What a Nostocaceae serralysin C-terminal domain-containing protein asks of a binder

One asparagine in a target loop stands out at this site, because the starting binder holds it from two neighboring helical positions. The target is the peptidase M10 serralysin C-terminal domain-containing protein from Nostocaceae, possibly one domain of it. The binder is a 92-residue helical miniprotein. Every structure and every binding outcome here is computed; nothing has been measured in a laboratory.

Target sequence: MLTGGNGVDIFIFEYVSDSLLPNFDVIKDLKIGVDNINAQRAVNAADVVQLGNINALAESQIQGLLNITTFVANKAAIFSLGTGANQQTFLALNDAINGFSASNDAIIEITGFNGNLAKLAIV
Starting binder sequence: SELLKRLGFSEKEWKILKKDGIAFQKKVNKILKKDKDSPEKLKKKVDDMEKLVKKDPEILDNLGYLFAGNLMNYNPELAKELFDRLEKIESD

In silico complex, binder last:
Amino acid sequence: MLTGGNGVDIFIFEYVSDSLLPNFDVIKDLKIGVDNINAQRAVNAADVVQLGNINALAESQIQGLLNITTFVANKAAIFSLGTGANQQTFLALNDAINGFSASNDAIIEITGFNGNLAKLAIV
Amino acid sequence: SELLKRLGFSEKEWKILKKDGIAFQKKVNKILKKDKDSPEKLKKKVDDMEKLVKKDPEILDNLGYLFAGNLMNYNPELAKELFDRLEKIESD
Repeated sequence: MLTGGNGVDIFIFEYVSDSLLPNFDVIKDLKIGVDNINAQRAVNAADVVQLGNINALAESQIQGLLNITTFVANKAAIFSLGTGANQQTFLALNDAINGFSASNDAIIEITGFNGNLAKLAIV
Repeated sequence: SELLKRLGFSEKEWKILKKDGIAFQKKVNKILKKDKDSPEKLKKKVDDMEKLVKKDPEILDNLGYLFAGNLMNYNPELAKELFDRLEKIESD
């Protein structure tokens, strides 16, 4: 579990193996536009696609939303588990292959973020 | 086809949407928003989407789950039902 303070925080995901299903990291209190998420591949906010909601945290449901046409190589996606008060929000970081793979693509929970998801970028 | 029309897709746009999940998601939200206050109409769309996936299993991984995932924002119970149906088709 990773949590930011009141200042500018830098969350580093140099190796995707550190945040793969089912052992993904959780960033509490991510401040979009203030905090930085650093990873192997930079992704502009425009290339972080916002996708829908899954009903269970299962690879098949994630792959259905994050598929070969929605989860493009070297880009990222945001999706959610559930709806309403218990909704969890996730950031997925893709490798060089279209579509989601649980063994190669990082998943980071960002539930409780502050700010506009459309501004979320990877630096 | 009659399934596509009932779902809210023209044949012409379907050829494009089958290959562009982002465009498909935008269209699906437009369709579902129109029916958001009618569980009966949304249930019909769940039934028709299941039939479409059974007729063309290639769309399961790219479109079927994406449809269900966006339905979650309008009717979570029906979306869960569609997820269950799609997972059964996948396992068969």

That asparagine is the target's N53. In the starting design, the backbone of binder G69 and the side chain of binder N73 both hydrogen-bond to it. Around it lie the target's strand residues V49 and Q50, the loop from L51 to N55, the helix carrying S60 to L65, and a further loop with N67, T69 and T70. The binder meets them with helices 3, 5 and 6. Each design below is compared with the best design so far, which at first is the starting design.

1. Would you please tell me where the F83Y variant stands relative to the starting design in terms of binding the target?
Result: Ahead of it, by prediction, so Y83 is carried forward. Position 83 is on binder helix 6, where phenylalanine packs against target I54, N55 and Q61. Tyrosine keeps all that packing, and its side chain adds a hydrogen bond to the backbone of N53. The two residues differ only by a hydroxyl group, so this extra polar contact is the likely source of the gain.

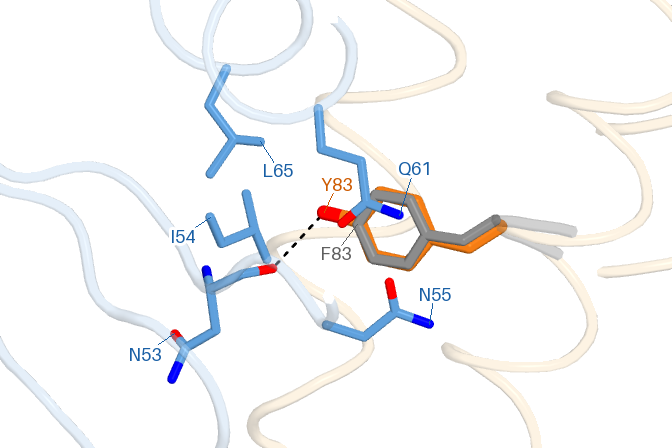
Close-up of F83Y, with the old side chain in gray, the new one in orange and target residues N53, I54, N55, Q61 and L65 in blue. Only one of the repeated predictions is pictured each time, with dashes for its possible hydrogen bonds; a bond that most other predictions lack is treated as absent in the text.

2. Suppose Y83M/E87D were introduced into the binder. What would happen to its binding?
Result: It would probably weaken by a large margin, so the best design so far stays as it is. Both positions are on helix 6. M83 still packs on target I54, N55 and Q61 but loses the hydrogen bond to the N53 backbone. D87, one carbon shorter than glutamate, keeps the hydrogen bond to Q61. The loss at 83 is the clearer change, since methionine has neither a ring nor a hydroxyl, but the pair is not separated here.

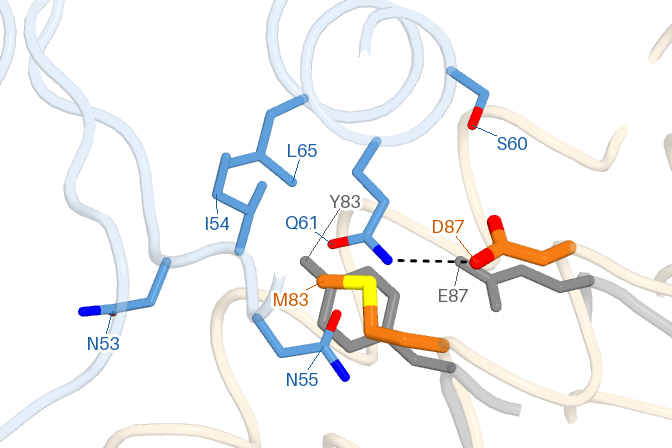
Close-up of Y83M/E87D beside target residues N53, I54, N55, S60, Q61 and L65.

3. What happens to binding in the K19M/E87L variant?
Result: It likely goes down, and far down; neither substitution is kept. In the best design so far, K19 on helix 2 only grazes target T69, while E87 hydrogen-bonds to Q61. The variant has no reliable predicted placement, so its new contacts cannot be read. Leucine cannot make the hydrogen bond that glutamate makes, which may be part of the loss, though K19M could also contribute.

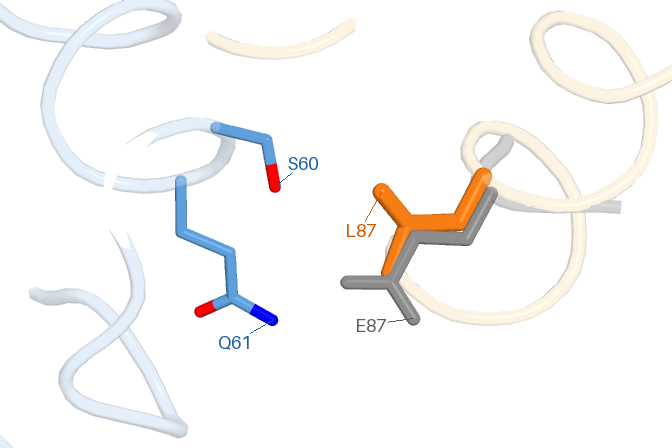
Close-up of E87L, laid onto the earlier design's pose, near target residues S60 and Q61.

4. Tell me whether L66D/Y83V leaves the binder binding the target better or worse than the best design so far.
Result: Much worse, the model expects, and the best design is unchanged. L66, on helix 5, packs on target L65 and T70, and Y83 has the contacts described above. The variant cannot be placed with confidence. Aspartate puts a charge where an oily side chain sat, and valine has no ring or hydroxyl, so either substitution could plausibly hurt. The pair does not show which matters more.

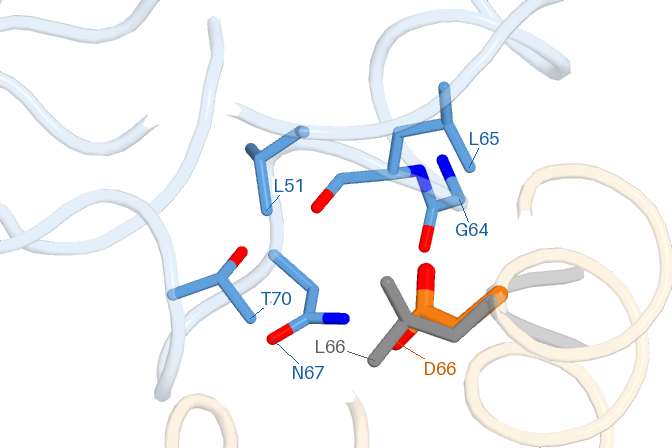
Close-up of L66D, laid onto the earlier design's pose, near target residues L51, G64, L65, N67 and T70.

5. Would you please tell me where the F24Q/D35L variant stands relative to the best design so far in terms of binding the target?
Result: Ahead, by prediction, and both substitutions are carried forward. Positions 24 and 35 are on helix 3, and neither has a steady target contact before or after. Elsewhere, E87 now also packs on target Q61, while N62 loses its contacts with N67 and L66 loses its packing on L65. These mixed shifts do not explain the gain, and the two substitutions cannot be told apart.

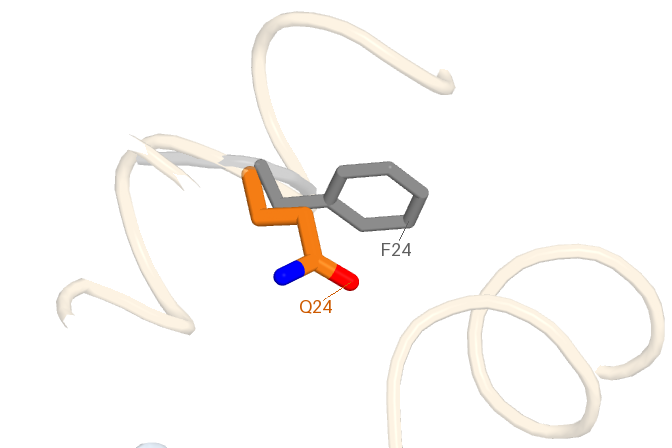
Close-up of F24Q, where no target residue is close enough to be drawn.

6. Suppose D61L/L66F were introduced into the binder. What would happen to its binding?
Result: It would likely improve, and both substitutions are kept. On helix 5, D61 had only a light touch on target G64 and N67, and L61 has no steady contact. L66 had come to rest only loosely near G64, L65 and T70; F66 packs firmly on G64 and L65. Nearby, N62 gains packing on G64, and Y65 moves from G64 to S60 and Q61. The larger aromatic side chain probably helps fill this patch, but D61L may share the credit.

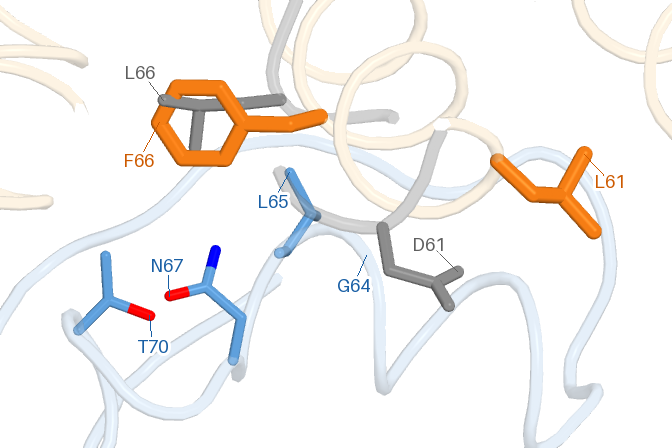
Close-up of D61L/L66F beside target residues G64, L65, N67 and T70.

7. What happens to binding in the L17F/Q25N variant?
Result: It likely drops sharply, so the best design so far stands. On helix 2, L17 has no steady target contact, and F17 gains only a faint one with T69. On helix 3, the Q25 side chain hydrogen-bonds to the backbone of target Q50 and packs on L51; N25 merely brushes both. I22 also loses its packing on T70. Asparagine is one carbon shorter than glutamine, which may explain the weaker hold at 25, though L17F is also present.

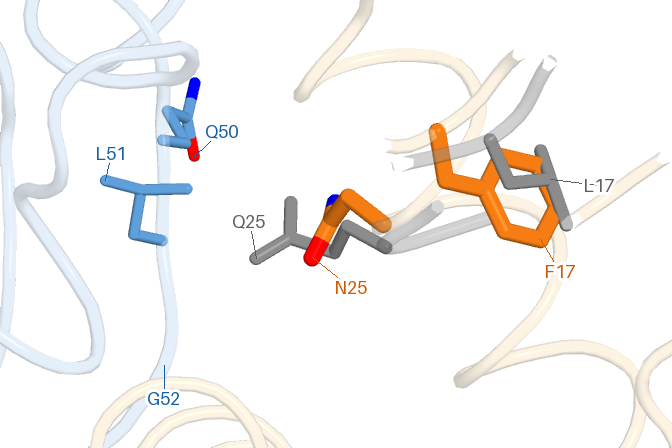
Close-up of L17F/Q25N beside target residues Q50, L51 and G52.

8. Tell me whether Q25N/L78I leaves the binder binding the target better or worse than the best design so far.
Result: Far worse, according to the prediction, and nothing is carried forward. The Q25 hydrogen bond to the Q50 backbone is gone again, leaving N25 in slight contact with Q50 and L51. L78, on helix 6, has no steady target contact as leucine or as isoleucine. The visible loss is therefore at 25, although an indirect effect of L78I cannot be excluded from this design.

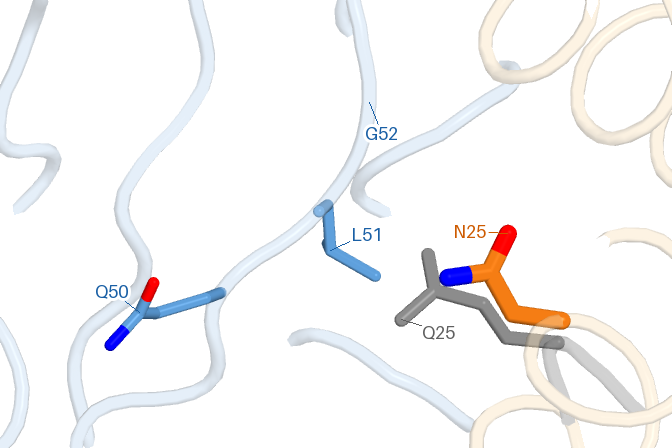
Close-up of Q25N in the Q25N/L78I design, beside target residues Q50, L51 and G52.

9. Would you please tell me where the Q25N/K80E variant stands relative to the best design so far in terms of binding the target?
Result: Far behind, by prediction, and the best design remains in place. K80 on helix 6 only skims target N55, whereas E80 packs on it and hydrogen-bonds to it. That local gain does not rescue the design. N25 again lacks the hydrogen bond to the Q50 backbone, and I22 loses its packing on T70. The new contact at 80 seems unable to make up for what is lost on helix 3.

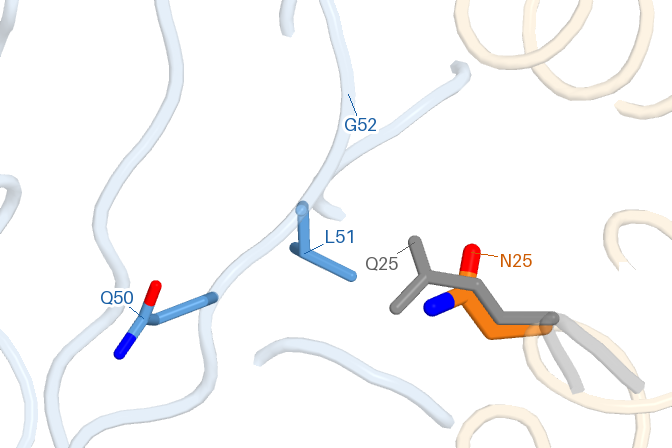
Close-up of Q25N in the Q25N/K80E design, beside target residues Q50, L51 and G52.

10. Suppose Q25N were introduced into the binder by itself. What would happen to its binding?
Result: It would probably weaken greatly, so Q25 stays. With no partner substitution, the loss can be assigned to this position. The hydrogen bond to the target's Q50 backbone disappears, and only a glancing contact with L51 remains. F66 also shifts its packing from G64 to T70. The shorter side chain probably reaches the target less well, which fits the three paired designs carrying the same substitution.

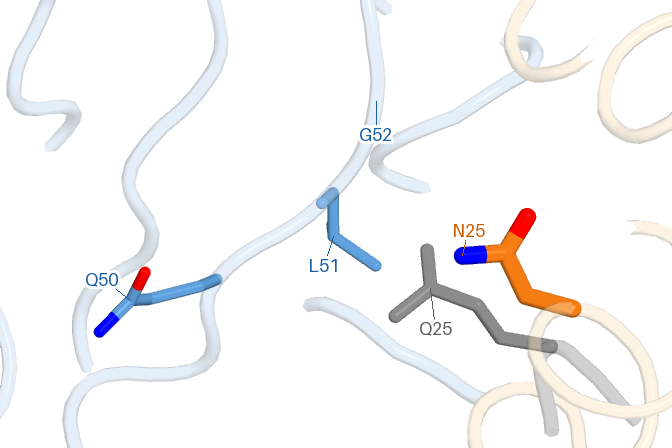
Close-up of Q25N alone, beside target residues Q50, L51 and G52.

11. What happens to binding in the N29Q/L32F variant?
Result: It likely goes up, and both substitutions join the best design so far. Positions 29 and 32 are on helix 3, and neither residue has a steady target contact before or after the change. No other contact change accounts for the gain either. The cause is left open, as is the share belonging to each substitution.

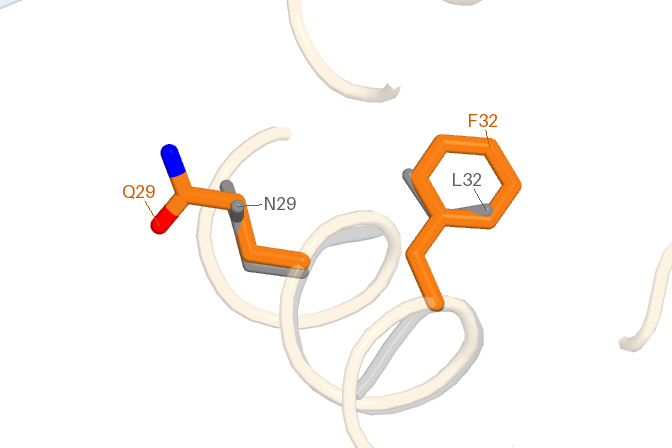
Close-up of N29Q/L32F, where no target residue is close enough to be drawn.

12. Tell me whether K19H/Y83R leaves the binder binding the target better or worse than the best design so far.
Result: Much worse, the model expects, and neither substitution is kept. K19 makes only a marginal contact with target T69, while Y83 bonds to the N53 backbone and packs on I54, N55 and Q61. The variant's pose is too uncertain to read. Arginine replaces a neutral aromatic ring with a flexible positive charge, a likely poor match for that packing, but K19H is not ruled out as a contributor.

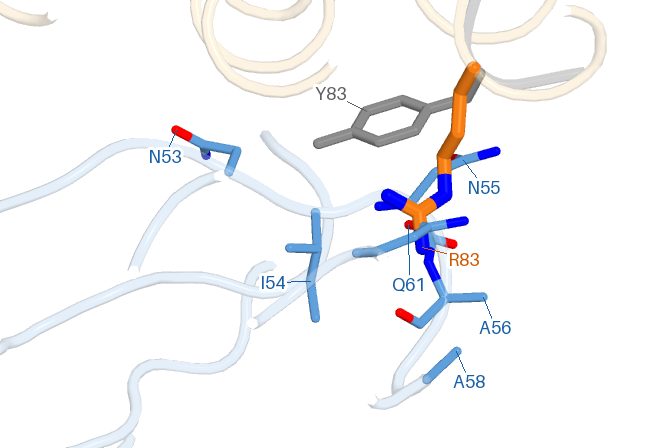
Close-up of Y83R, laid onto the earlier design's pose, near target residues N53, I54, N55, A56, A58 and Q61.

13. Would you please tell me where the F66Q/P76F variant stands relative to the best design so far in terms of binding the target?
Result: Far behind, by prediction, so F66 and P76 remain. F66 packs on target G64 and L65; Q66 has only loose contacts with G64, L65, N67 and T70. At 76 on helix 6, proline and phenylalanine alike just graze T83. Y65 also gives up S60 and Q61 for G64. Trading an oily ring for a polar chain probably weakens the patch, though P76F is not cleared.

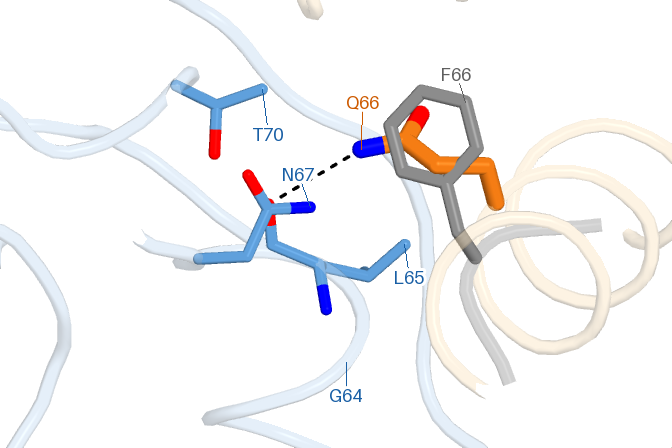
Close-up of F66Q beside target residues G64, L65, N67 and T70.

14. Suppose I22L/F66V were introduced into the binder. What would happen to its binding?
Result: It would probably weaken by a wide margin, and the best design does not change. L22 on helix 3 packs on the target's V49 and T70 just as I22 does. V66 is oily but small, and it touches G64, L65 and N67 only lightly. The E90 hydrogen bond to S60 is also lost. Lost bulk at 66 is the likelier reason, without being proven.

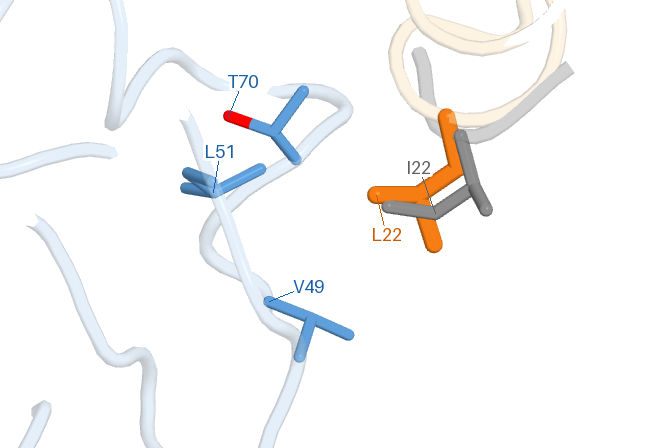
Close-up of I22L beside target residues V49, L51 and T70.

15. What happens to binding in the N62Y/Y65F variant?
Result: It likely stays put, so the best design so far is retained. On helix 5, N62 packs on target G64, while Y62 packs on S60, Q63 and G64 and hydrogen-bonds to Q63. F65 keeps the packing of Y65 on S60 and Q61. More contacts at 62 bring no predicted gain for the pair, and whether one substitution offsets the other is unknown.

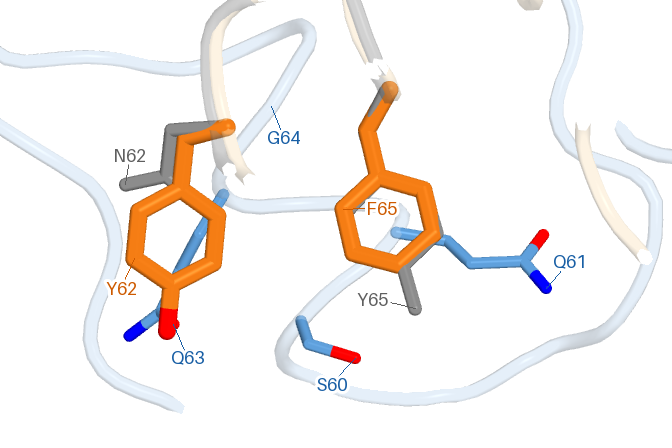
Close-up of N62Y/Y65F beside target residues S60, Q61, Q63 and G64.

16. Tell me whether F66Y/Y83N leaves the binder binding the target better or worse than the best design so far.
Result: Far worse, by prediction, and both original residues stay. The variant has no dependable pose, so its contacts are unknown. Y66 keeps a ring but adds a polar hydroxyl beside target G64 and L65, while N83 removes the ring that packs on I54, N55 and Q61. The loss at 83 may well matter, but the effect of tyrosine at 66 cannot be isolated.

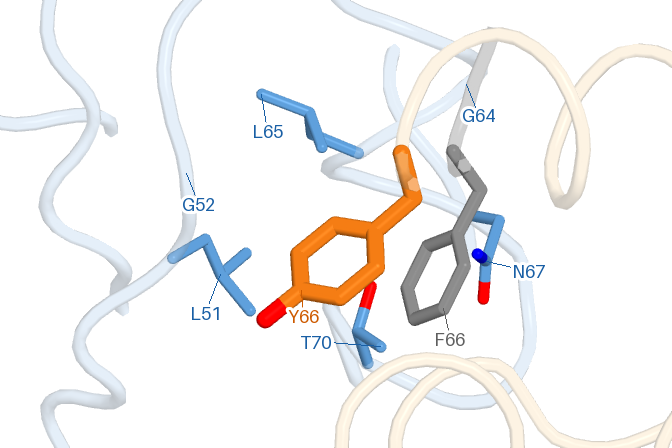
Close-up of F66Y, laid onto the earlier design's pose, near target residues L51, G52, G64, L65, N67 and T70.

17. Would you please tell me where the Q25L variant stands relative to the best design so far in terms of binding the target?
Result: Behind, by a plain margin in the prediction, so Q25 is retained. Leucine has no amide, and the hydrogen bond to the target's Q50 backbone is lost. L25 makes only slight contact with Q50 and L51, and I22 loses its packing on T70. An oily side chain apparently does not replace glutamine's polar contact here.

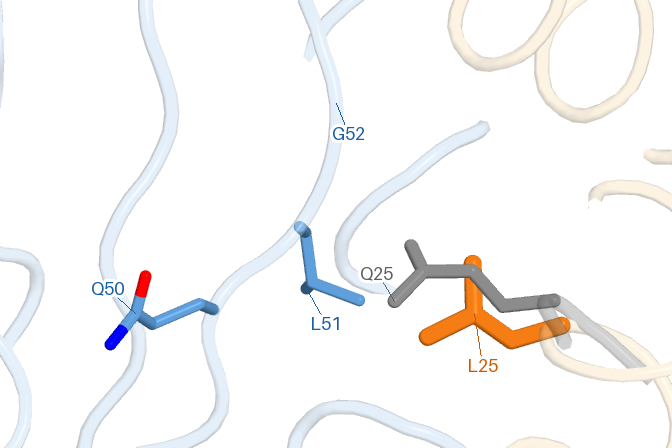
Close-up of Q25L beside target residues Q50, L51 and G52.

The overall best is the design reached with N29Q/L32F. It also carries F83Y, F24Q/D35L and D61L/L66F, and it is predicted to bind far better than the starting design.
Final binder sequence: SELLKRLGFSEKEWKILKKDGIAQQKKVQKIFKKLKDSPEKLKKKVDDMEKLVKKDPEILLNLGYFFAGNLMNYNPELAKELYDRLEKIESD

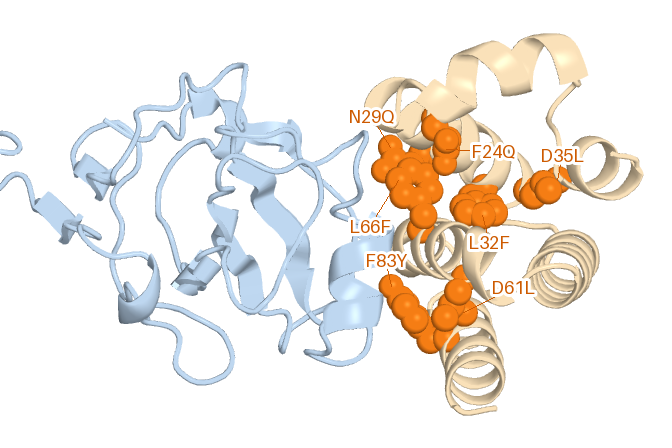
The whole final complex, with the target in pale blue, the binder in pale orange and the side chains that differ from the start as orange spheres.

What does this target want from a binder? The predictions favor three main anchors. At binder position 25, they favor glutamine, whose side chain bonds to the Q50 backbone and packs on L51; asparagine and leucine both lose that bond, and each is predicted to be worse on its own. At 83, they favor tyrosine, which combines packing on I54, N55 and Q61 with a bond to the N53 backbone. Its advantage over phenylalanine is isolated, while methionine, valine, arginine and asparagine fail only in paired designs. At 66, they favor a large, oily aromatic side chain against G64 and L65. Phenylalanine arrives in a winning pair, and aspartate, glutamine, valine and tyrosine all appear in losing pairs, so this lesson is less certain.

Around these anchors, the final model keeps an acid at 87 bonded to Q61, N73 bonded to N53, and I22 packed on V49 and T70. Replacing the acid at 87 with leucine looks risky, though that was tried only alongside K19M. Position 62 seems more tolerant, as tyrosine there, paired with Y65F, leaves predicted binding about level. Extra contacts alone are a poor guide, as K80E and N62Y show. The gains from substitutions at 24, 35, 29 and 32, away from the target, remain unexplained and are better treated as observations than as rules.